Designing an antibody Fv against a DUF167 domain-containing protein

Target, a DUF167 domain-containing protein from the Patescibacteria group: MEQTTYIHVRVSTKGRSESIEKKKDTYYITVKEKPERGAANKRVREILAQTLHGNPKEFRLVKGGTSPSKTYLFTNHSHHEN

Starting Fv: VH: QVQLQQPGTDLVKPGASVKLSCKASGYSDTIYSIHWVKQRPGQGLEWIGNIYYDLDRTNQNEKFKNKATLTVDKSSSTAYMHLSSLTSEDSAVYYCAIYAFLSVYWGQGTTLTVSS VL: DIVMTQSQKFMSTSVGDRVSVTCKASQNIDSYLAWYQQKPGQSPKALIYSASKRYSGVPDRFTGSGSGTDFTLTISDVQSEDLTEYFCEQSYNRPFTFGGGTKLEIK

This is the structural model for those sequences.
Amino acid sequence: MEQTTYIHVRVSTKGRSESIEKKKDTYYITVKEKPERGAANKRVREILAQTLHGNPKEFRLVKGGTSPSKTYLFTNHSHHEN
Amino acid sequence: QVQLQQPGTDLVKPGASVKLSCKASGYSDTIYSIHWVKQRPGQGLEWIGNIYYDLDRTNQNEKFKNKATLTVDKSSSTAYMHLSSLTSEDSAVYYCAIYAFLSVYWGQGTTLTVSS
Amino acid sequence: DIVMTQSQKFMSTSVGDRVSVTCKASQNIDSYLAWYQQKPGQSPKALIYSASKRYSGVPDRFTGSGSGTDFTLTISDVQSEDLTEYFCEQSYNRPFTFGGGTKLEIK
């Protein structure tokens, strides 16, 4: 069975350095990338995966494509019973 | 300075259970994953599973599904791994590791010996 | 499970040399590969993430390369403290799995 969690993110772009911090129910992530051509979204997924030790494909953007307020679906797959 | 404290050794009898601890100090962030890794000579490193500190979720290697239970006590910043029904095959060094943004911290490991 | 193979269990080298440790995945893992160093009696130390990116504090003589199934850790200008064991790990799919290790020894 899949385990899923919504991850709410506020993205700051063109930062001098990268960071991640959680305040209440929102992850505040700063990336160096510009906000265009999906680059910020790709880097946010990489930061989330690195922070939680996994794969960026486990984080799928489900809301806020071009918005600094984004929602990702974080999914881990369970092994099937034999 | 981040430090993960694990007991150095533990000696137990077959059939018993043990609860291995991993205490984090010097780390104030809540966004991290605690992983447990088993190392036996000749068997290499095996990933047992992980628990997310700030998410109420665990993932476990199917091989350890009925052997290991992972928990976190947030009030003491201590992660635990409970190992049940111990056999000689459970004799190993068990490491905890914290994965965080751009950082990986490893405990020094607990050497568990299961002997009659 | 994804099998990570380090075909050379032992490699001989000398201080000052350039040596490459290889790791092969049983399926495509993109670039979700890490390298660890482990000295006798110590816990692993993370060197490389995402196949080619160094963790902070890791000397630049350690270089990771590769993607897909074939990965390499290259150590240039080998130092005496580098003569120890190296493991790769994939984080593409759970369960995460490690290579069997490669021990670098003095020639």
């Amino acid at each position: 069975m899949e385990q899923t969690t919504y991850i709410h993110v506020r993205v700051s772009t063109k930062g001098r350095s990268e960071s991640i911090e959680k305040k209440k129910d929102t992850y505040y992530i700063t990336v160096k990338e510009k906000p265009e051509r999906g680059a910020a979204n790709k880097r946010v997924r990489e930061i989330l995966a690195q922070t939680l030790h996994g794969n960026p494909k486990e984080f799928r953007l489900v809301k806020g494509g071009t918005s600094p307020s984004k929602t990702y679906l974080f999914t881990n797959h369970s092994h099937h019973e034999n | 300075q981040v430090q993960l404290q694990q007991p150095g050794t533990d000696l137990v009898k077959p059939g018993a259970s043990v609860k291995l601890s991993c205490k984090a100090s010097g780390y104030s962030d809540t966004i991290y994953s605690i992983h447990w890794v088993k190392q036996r000579p000749g068997q290499g490193l095996e990933w047992i599973g992980n628990i997310y500190y700030d998410l109420d979720r665990t993932n476990q290697n199917e091989k350890f599904k009925n052997k290991a239970t992972l928990t976190v006590d947030k009030s003491s910043s201590t992660a635990y791994m409970h190992l049940s029904s111990l056999t000689s095959e459970d004799s190993a060094v068990y490491y905890c590791a914290i994965y965080a943004f751009l950082s990986v911290y490893w405990g020094q490991g607990t050497t568990l010996t299961v002997s009659s | 499970d994804i099998v990570m193979t380090q075909s050379q269990k032992f490699m001989s080298t000398s201080v000052g040399d350039r040596v490459s440790v290889t790791c092969k995945a049983s399926q495509n893992i993109d670039s979700y590969l890490a390298w660890y160093q482990q000295k006798p009696g110590q816990s692993p130390k993370a060197l490389i993430y995402s196949a080619s990116k160094r963790y902070s504090g890791v000397p630049d003589r350690f270089t990771g390369s590769g993607s897909g199934t074939d990965f390499t850790l290259t150590i240039s200008d080998v130092q005496s403290e580098d003569l120890t064991e190296y493991f790769c790990e994939q984080s593409y799919n759970r369960p995460f799995t490690f290579g069997g290790g490669t021990k670098l020894e003095i020639k």

Binder residues are marked HC (heavy chain) or LC (light chain), and unmarked residues belong to the target. Numbering runs sequentially along each chain. All structures and effects on binding here are a prediction model's presumably reasonable guesses, and none was measured.

The site spanned strands and helices. The HC lay against the strands bearing I20, K22, F74 and N76 and the helix bearing I47 and L52. The LC faced N55, P56 and E58, and both chains met at H53.

The starting Fv was the first reference. Each variant was built on the current reference and compared with it, and only improvements were carried forward.

1. LC R94Y, in CDR-L3, was predicted to bind more weakly. The arginine had formed a salt bridge with E58. Tyrosine still hydrogen-bonded to E58 and also leaned on N76, but a neutral ring apparently could not make up for the lost charge pair.

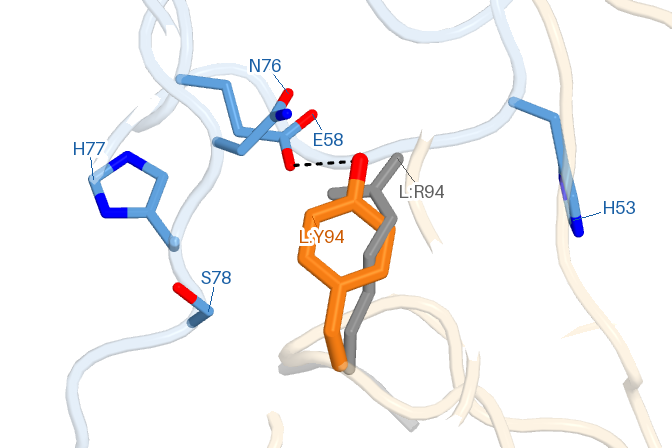
LC R94Y is shown with the old side chain in gray, the new one in orange, and target residues including E58 and N76 in blue. Each close-up shows one of several predicted models, with close polar atoms joined by dashes; a bond that most other predictions lack is treated as absent in the text.

2. HC D29S in CDR-H1 with HC Y99I in CDR-H3 was predicted to be harmless, though no improvement. The aspartate had only grazed I20, so little was lost when serine made no lasting contact. Isoleucine rested against H53 as tyrosine had, suggesting that this contact did not require a ring.

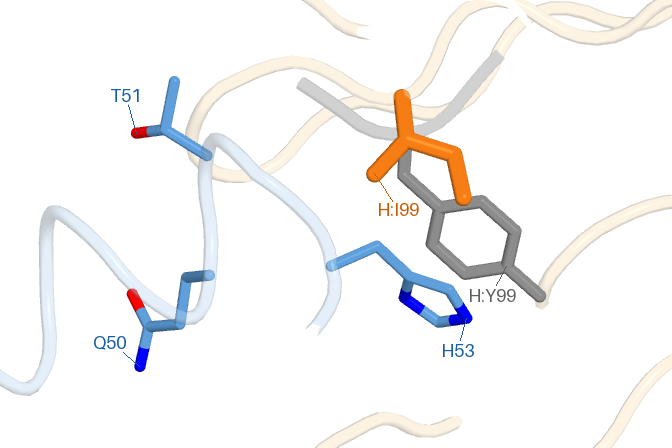
HC Y99I is shown with Q50, T51 and H53.

3. HC A100Y in CDR-H3 with LC F96D in CDR-L3 was inferior by the score. The larger HC Y100 found almost nothing to touch, while LC D96 gave up most of the phenylalanine's contact with H53. Losing nonpolar cover there may have been the cost, although neither replacement was tried alone.

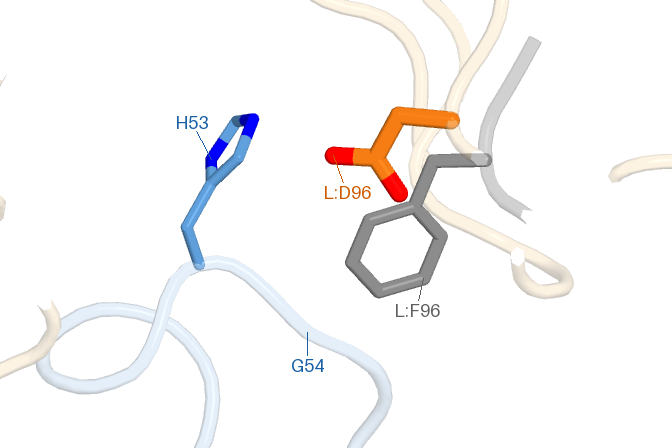
LC F96D is shown with H53 and G54.

4. LC Y92N, in CDR-L3, left predicted binding about the same. Its backbone hydrogen bond to N55 persisted, and the side chain traded a hydrogen bond to K57 for one to N55, apparently an even exchange.

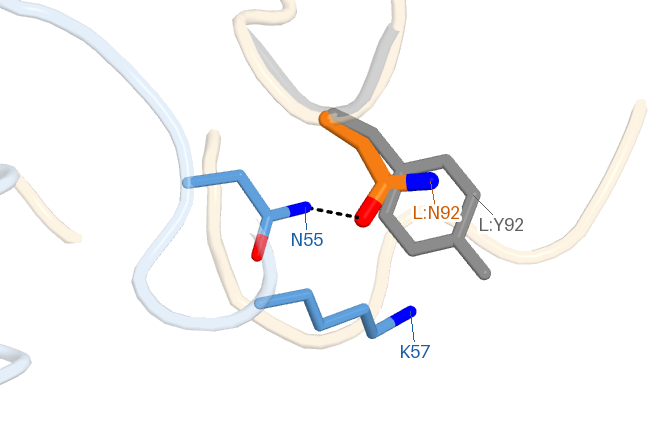
LC Y92N is shown with N55 and K57.

5. HC D54K in CDR-H2, together with HC Y99G, was predicted to diminish binding. The aspartate had formed a salt bridge with K22, whereas lysine brought a like charge and found no stable partner. Glycine removed a side chain that had lain against H53. Either loss could explain the result.

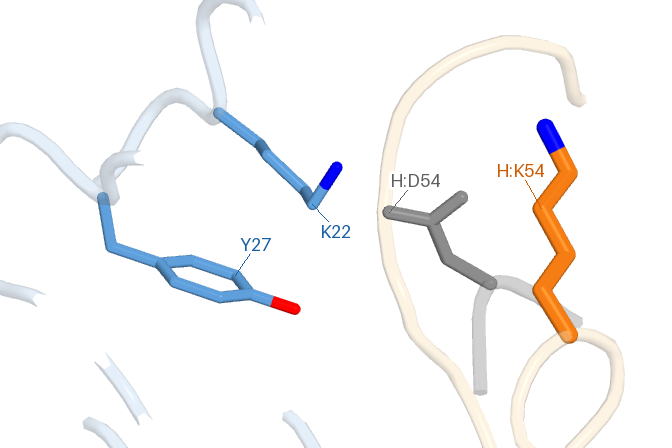
HC D54K is shown with K22 and Y27.

6. LC S91Y, in CDR-L3, was predicted to bind more tightly, and this variant became the reference. Serine had scarcely reached the loop from H53 to N55. Tyrosine settled against H53 and G54, probably filling space that the small side chain had left open.

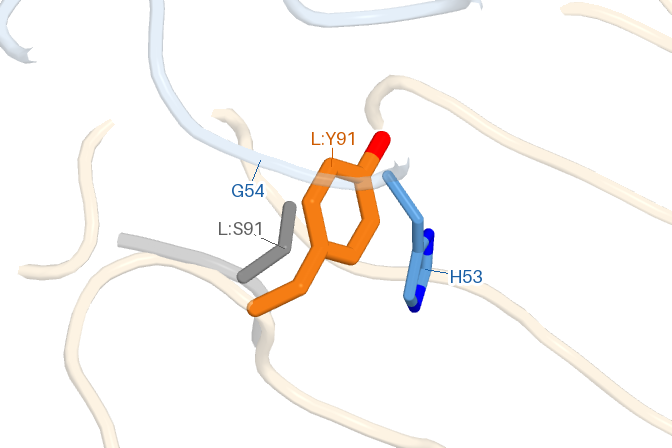
LC S91Y is shown with H53 and G54.

7. With HC Y99S and LC R94H, the Fv was less likely to bind, by the model. Serine hydrogen-bonded to the backbone of Q50 and T51 but no longer covered H53. Histidine lay against N55, and the salt bridge to E58 was gone. The new contacts seemed a poor trade for the old.

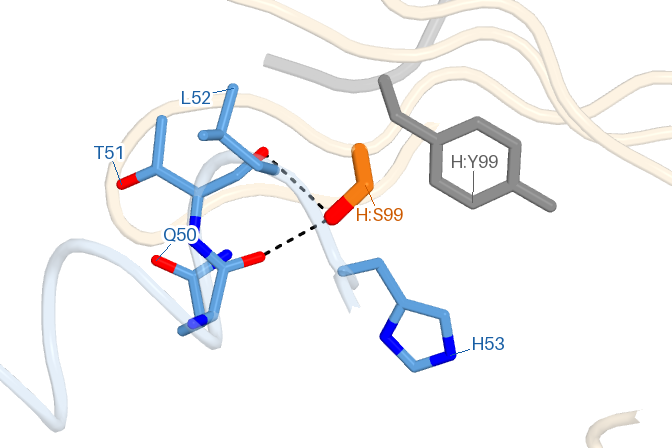
HC Y99S is shown with Q50, T51, L52 and H53.

8. HC D29N and HC I31L, both in CDR-H1, were predicted to boost binding and entered the reference. Where aspartate had only brushed K22, asparagine, whose amide can donate a hydrogen bond, bonded to the backbone of I20. Leucine kept the contacts with I20, Y27 and T51 and exchanged K22 for the nonpolar L52. Either or both could have helped.

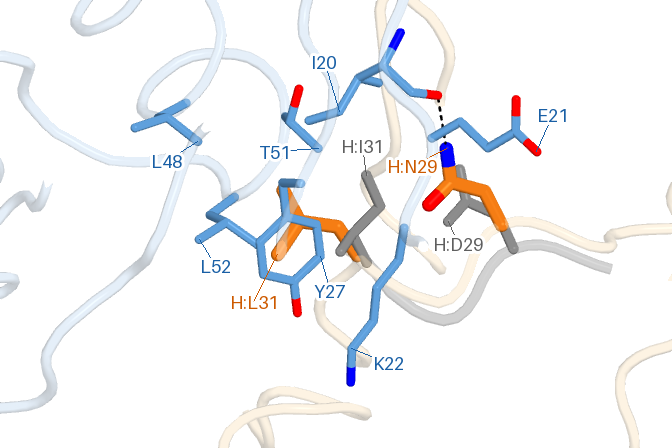
HC D29N and HC I31L are shown with I20, K22, Y27, T51 and L52.

9. The variant with HC F101P in CDR-H3 and the reversion LC Y91S was predicted to bind far more weakly. Phenylalanine had spread across E18, S19, I20 and I47, of which proline reached only I20. Serine made hydrogen bonds to G54 and N55 but lost the contact with H53. Removing two broad aromatic surfaces probably accounted for the large drop.

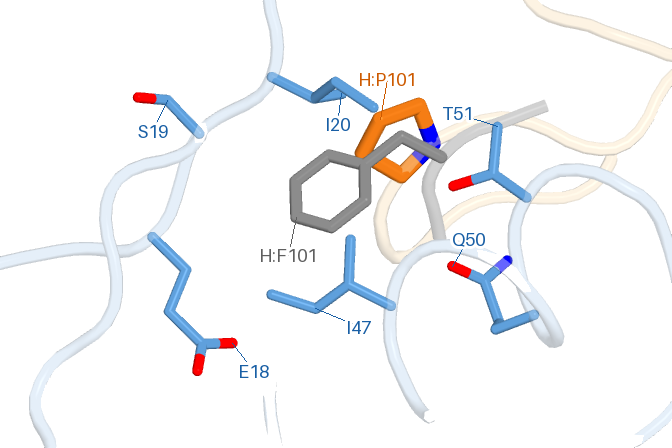
HC F101P is shown with E18, S19, I20 and I47.

10. HC R57F in CDR-H2 with HC L102Y in CDR-H3 was predicted to be harmful. Phenylalanine lay across Q3, T5, F74 and N76 but could not make the arginine's hydrogen bonds. HC Y102 bonded to the backbone of E18, while the backbone bonds from HC positions 100 and 102 to Q50 disappeared. The effects of the two replacements could not be separated.

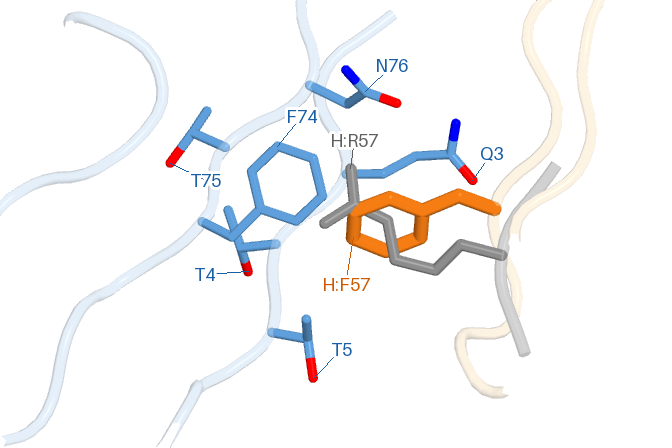
HC R57F is shown with Q3, T5, F74 and N76.

11. HC F101L was inferior by the score. Leucine kept E18 and I47 but lost S19 and I20. Its backbone bonded to Q50, while those of its two neighbors stopped doing so. Hydrophobicity alone seemed insufficient at a position where the wider ring had covered more of the strand.

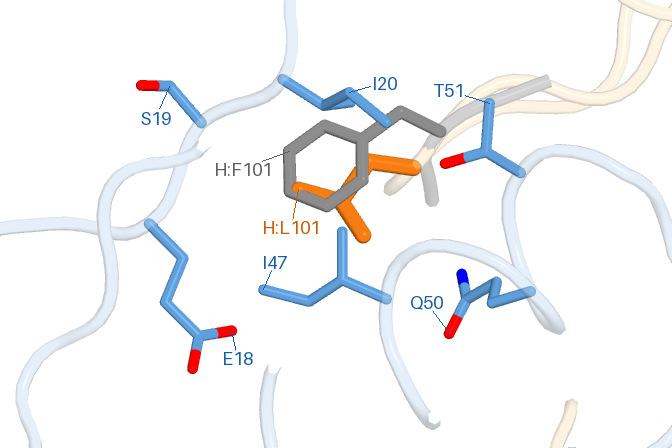
HC F101L is shown with E18, S19, I20, I47 and Q50.

12. HC R57M and HC N59L, both in CDR-H2, were predicted to be helpful and gave the next reference. The old side chains had both hydrogen-bonded to N76, and the arginine also to T5 and the F74 backbone. Methionine now nestled against Q3, T5 and N76, and leucine against N76. Nearby, HC L55 gained T5 and I7, while in CDR-H1, HC N29 swapped its bond to I20 for a backbone pairing with K22. The strand surface around N76 apparently accepted close nonpolar contact in place of hydrogen bonds.

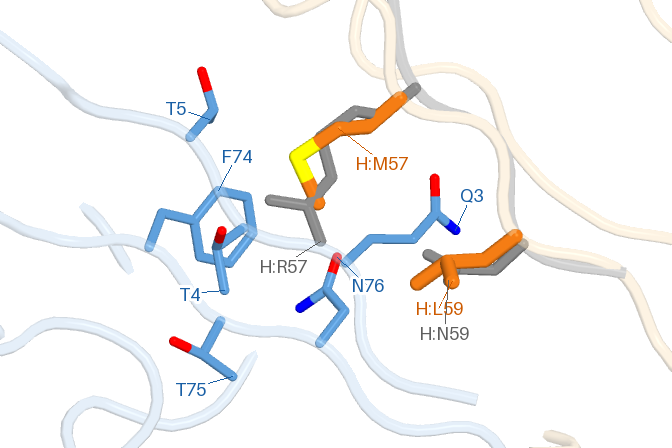
HC R57M and HC N59L are shown with Q3, T5, F74 and N76.

13. HC L102S made the Fv far less likely to bind, by the model. The backbone hydrogen bonds from HC positions 100 and 102 to Q50 were lost, although HC F101 gained one. Leucine may have supported the loop's shape, but the contacts alone did not explain so large a drop.

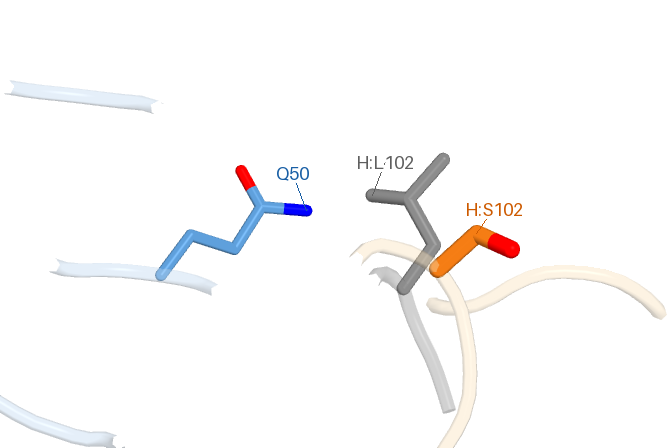
HC L102S is shown with Q50.

14. LC R94S was predicted to diminish binding. The short, neutral serine lost the salt bridge with E58 and merely skimmed S78. With both a large and a small neutral side chain faring worse, the arginine's charge was the likely asset.

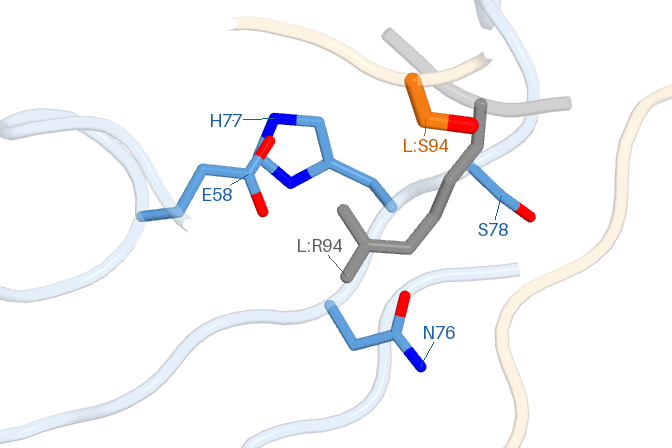
LC R94S is shown with E58, N76, H77 and S78.

15. LC Y91E with LC R94L was far inferior by the score. Glutamate stayed against H53 and hydrogen-bonded to it, but lost G54, and leucine could not pair with E58. Besides breaking that salt bridge, the variant placed a second acid at H53 alongside LC E89, which may have been unfavorable.

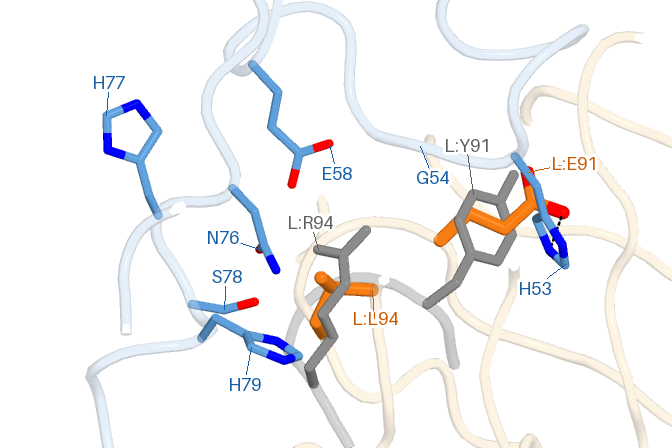
LC Y91E and LC R94L are shown with H53, G54, E58, N76 and S78.

16. The variant with HC Y99R and LC Y91S was predicted to bind far more weakly. Arginine still lay against H53, but serine again hardly reached that loop. Undoing the earlier gain at LC position 91 probably contributed, and a positive charge in the crowded space around H53 may have added to the cost.

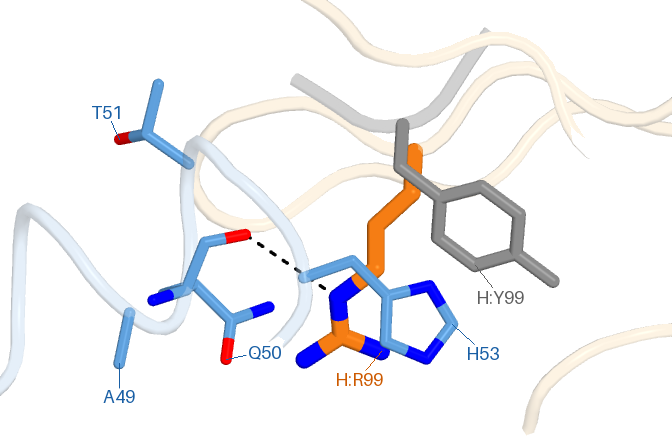
HC Y99R is shown with A49, Q50, T51 and H53.

The best design overall was variant 12, which was predicted to bind far more tightly than the start and had a confidently modelled interface. It carried HC D29N, HC I31L, HC R57M, HC N59L and LC S91Y.

Final Fv: VH: QVQLQQPGTDLVKPGASVKLSCKASGYSNTLYSIHWVKQRPGQGLEWIGNIYYDLDMTLQNEKFKNKATLTVDKSSSTAYMHLSSLTSEDSAVYYCAIYAFLSVYWGQGTTLTVSS VL: DIVMTQSQKFMSTSVGDRVSVTCKASQNIDSYLAWYQQKPGQSPKALIYSASKRYSGVPDRFTGSGSGTDFTLTISDVQSEDLTEYFCEQYYNRPFTFGGGTKLEIK

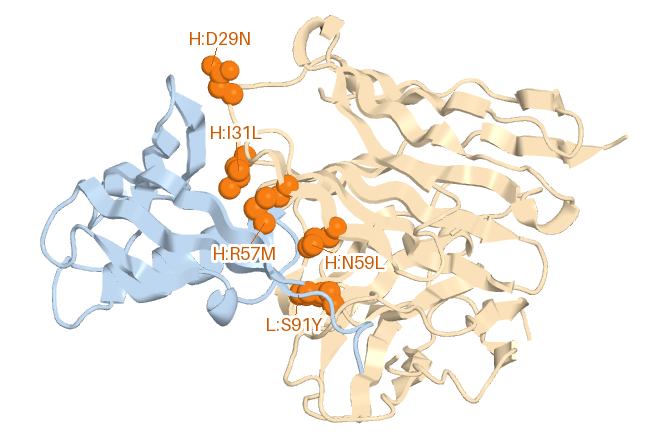
The whole final complex is shown with the target in pale blue, the binder in pale orange, and the side chains that differ from the start as orange spheres.

The predictions favored a binder that surrounded H53 with rings, from LC Y91, LC F96, HC H35 and HC Y99, and hydrogen-bonded to it through LC E89. Isoleucine was also tolerated at HC position 99. They favored a broad aromatic side chain at HC position 101 over I20 and I47, leucine at HC position 102 beside Q50, and arginine at LC position 94 opposite E58. Paired replacements gave less direct support for an acid at HC position 54 facing K22, asparagine and leucine at HC positions 29 and 31, and methionine and leucine at HC positions 57 and 59 near N76. The changes to avoid, by the model, were breaking either salt bridge, shrinking HC F101 or HC L102, and exchanging the rings around H53 for small or charged side chains.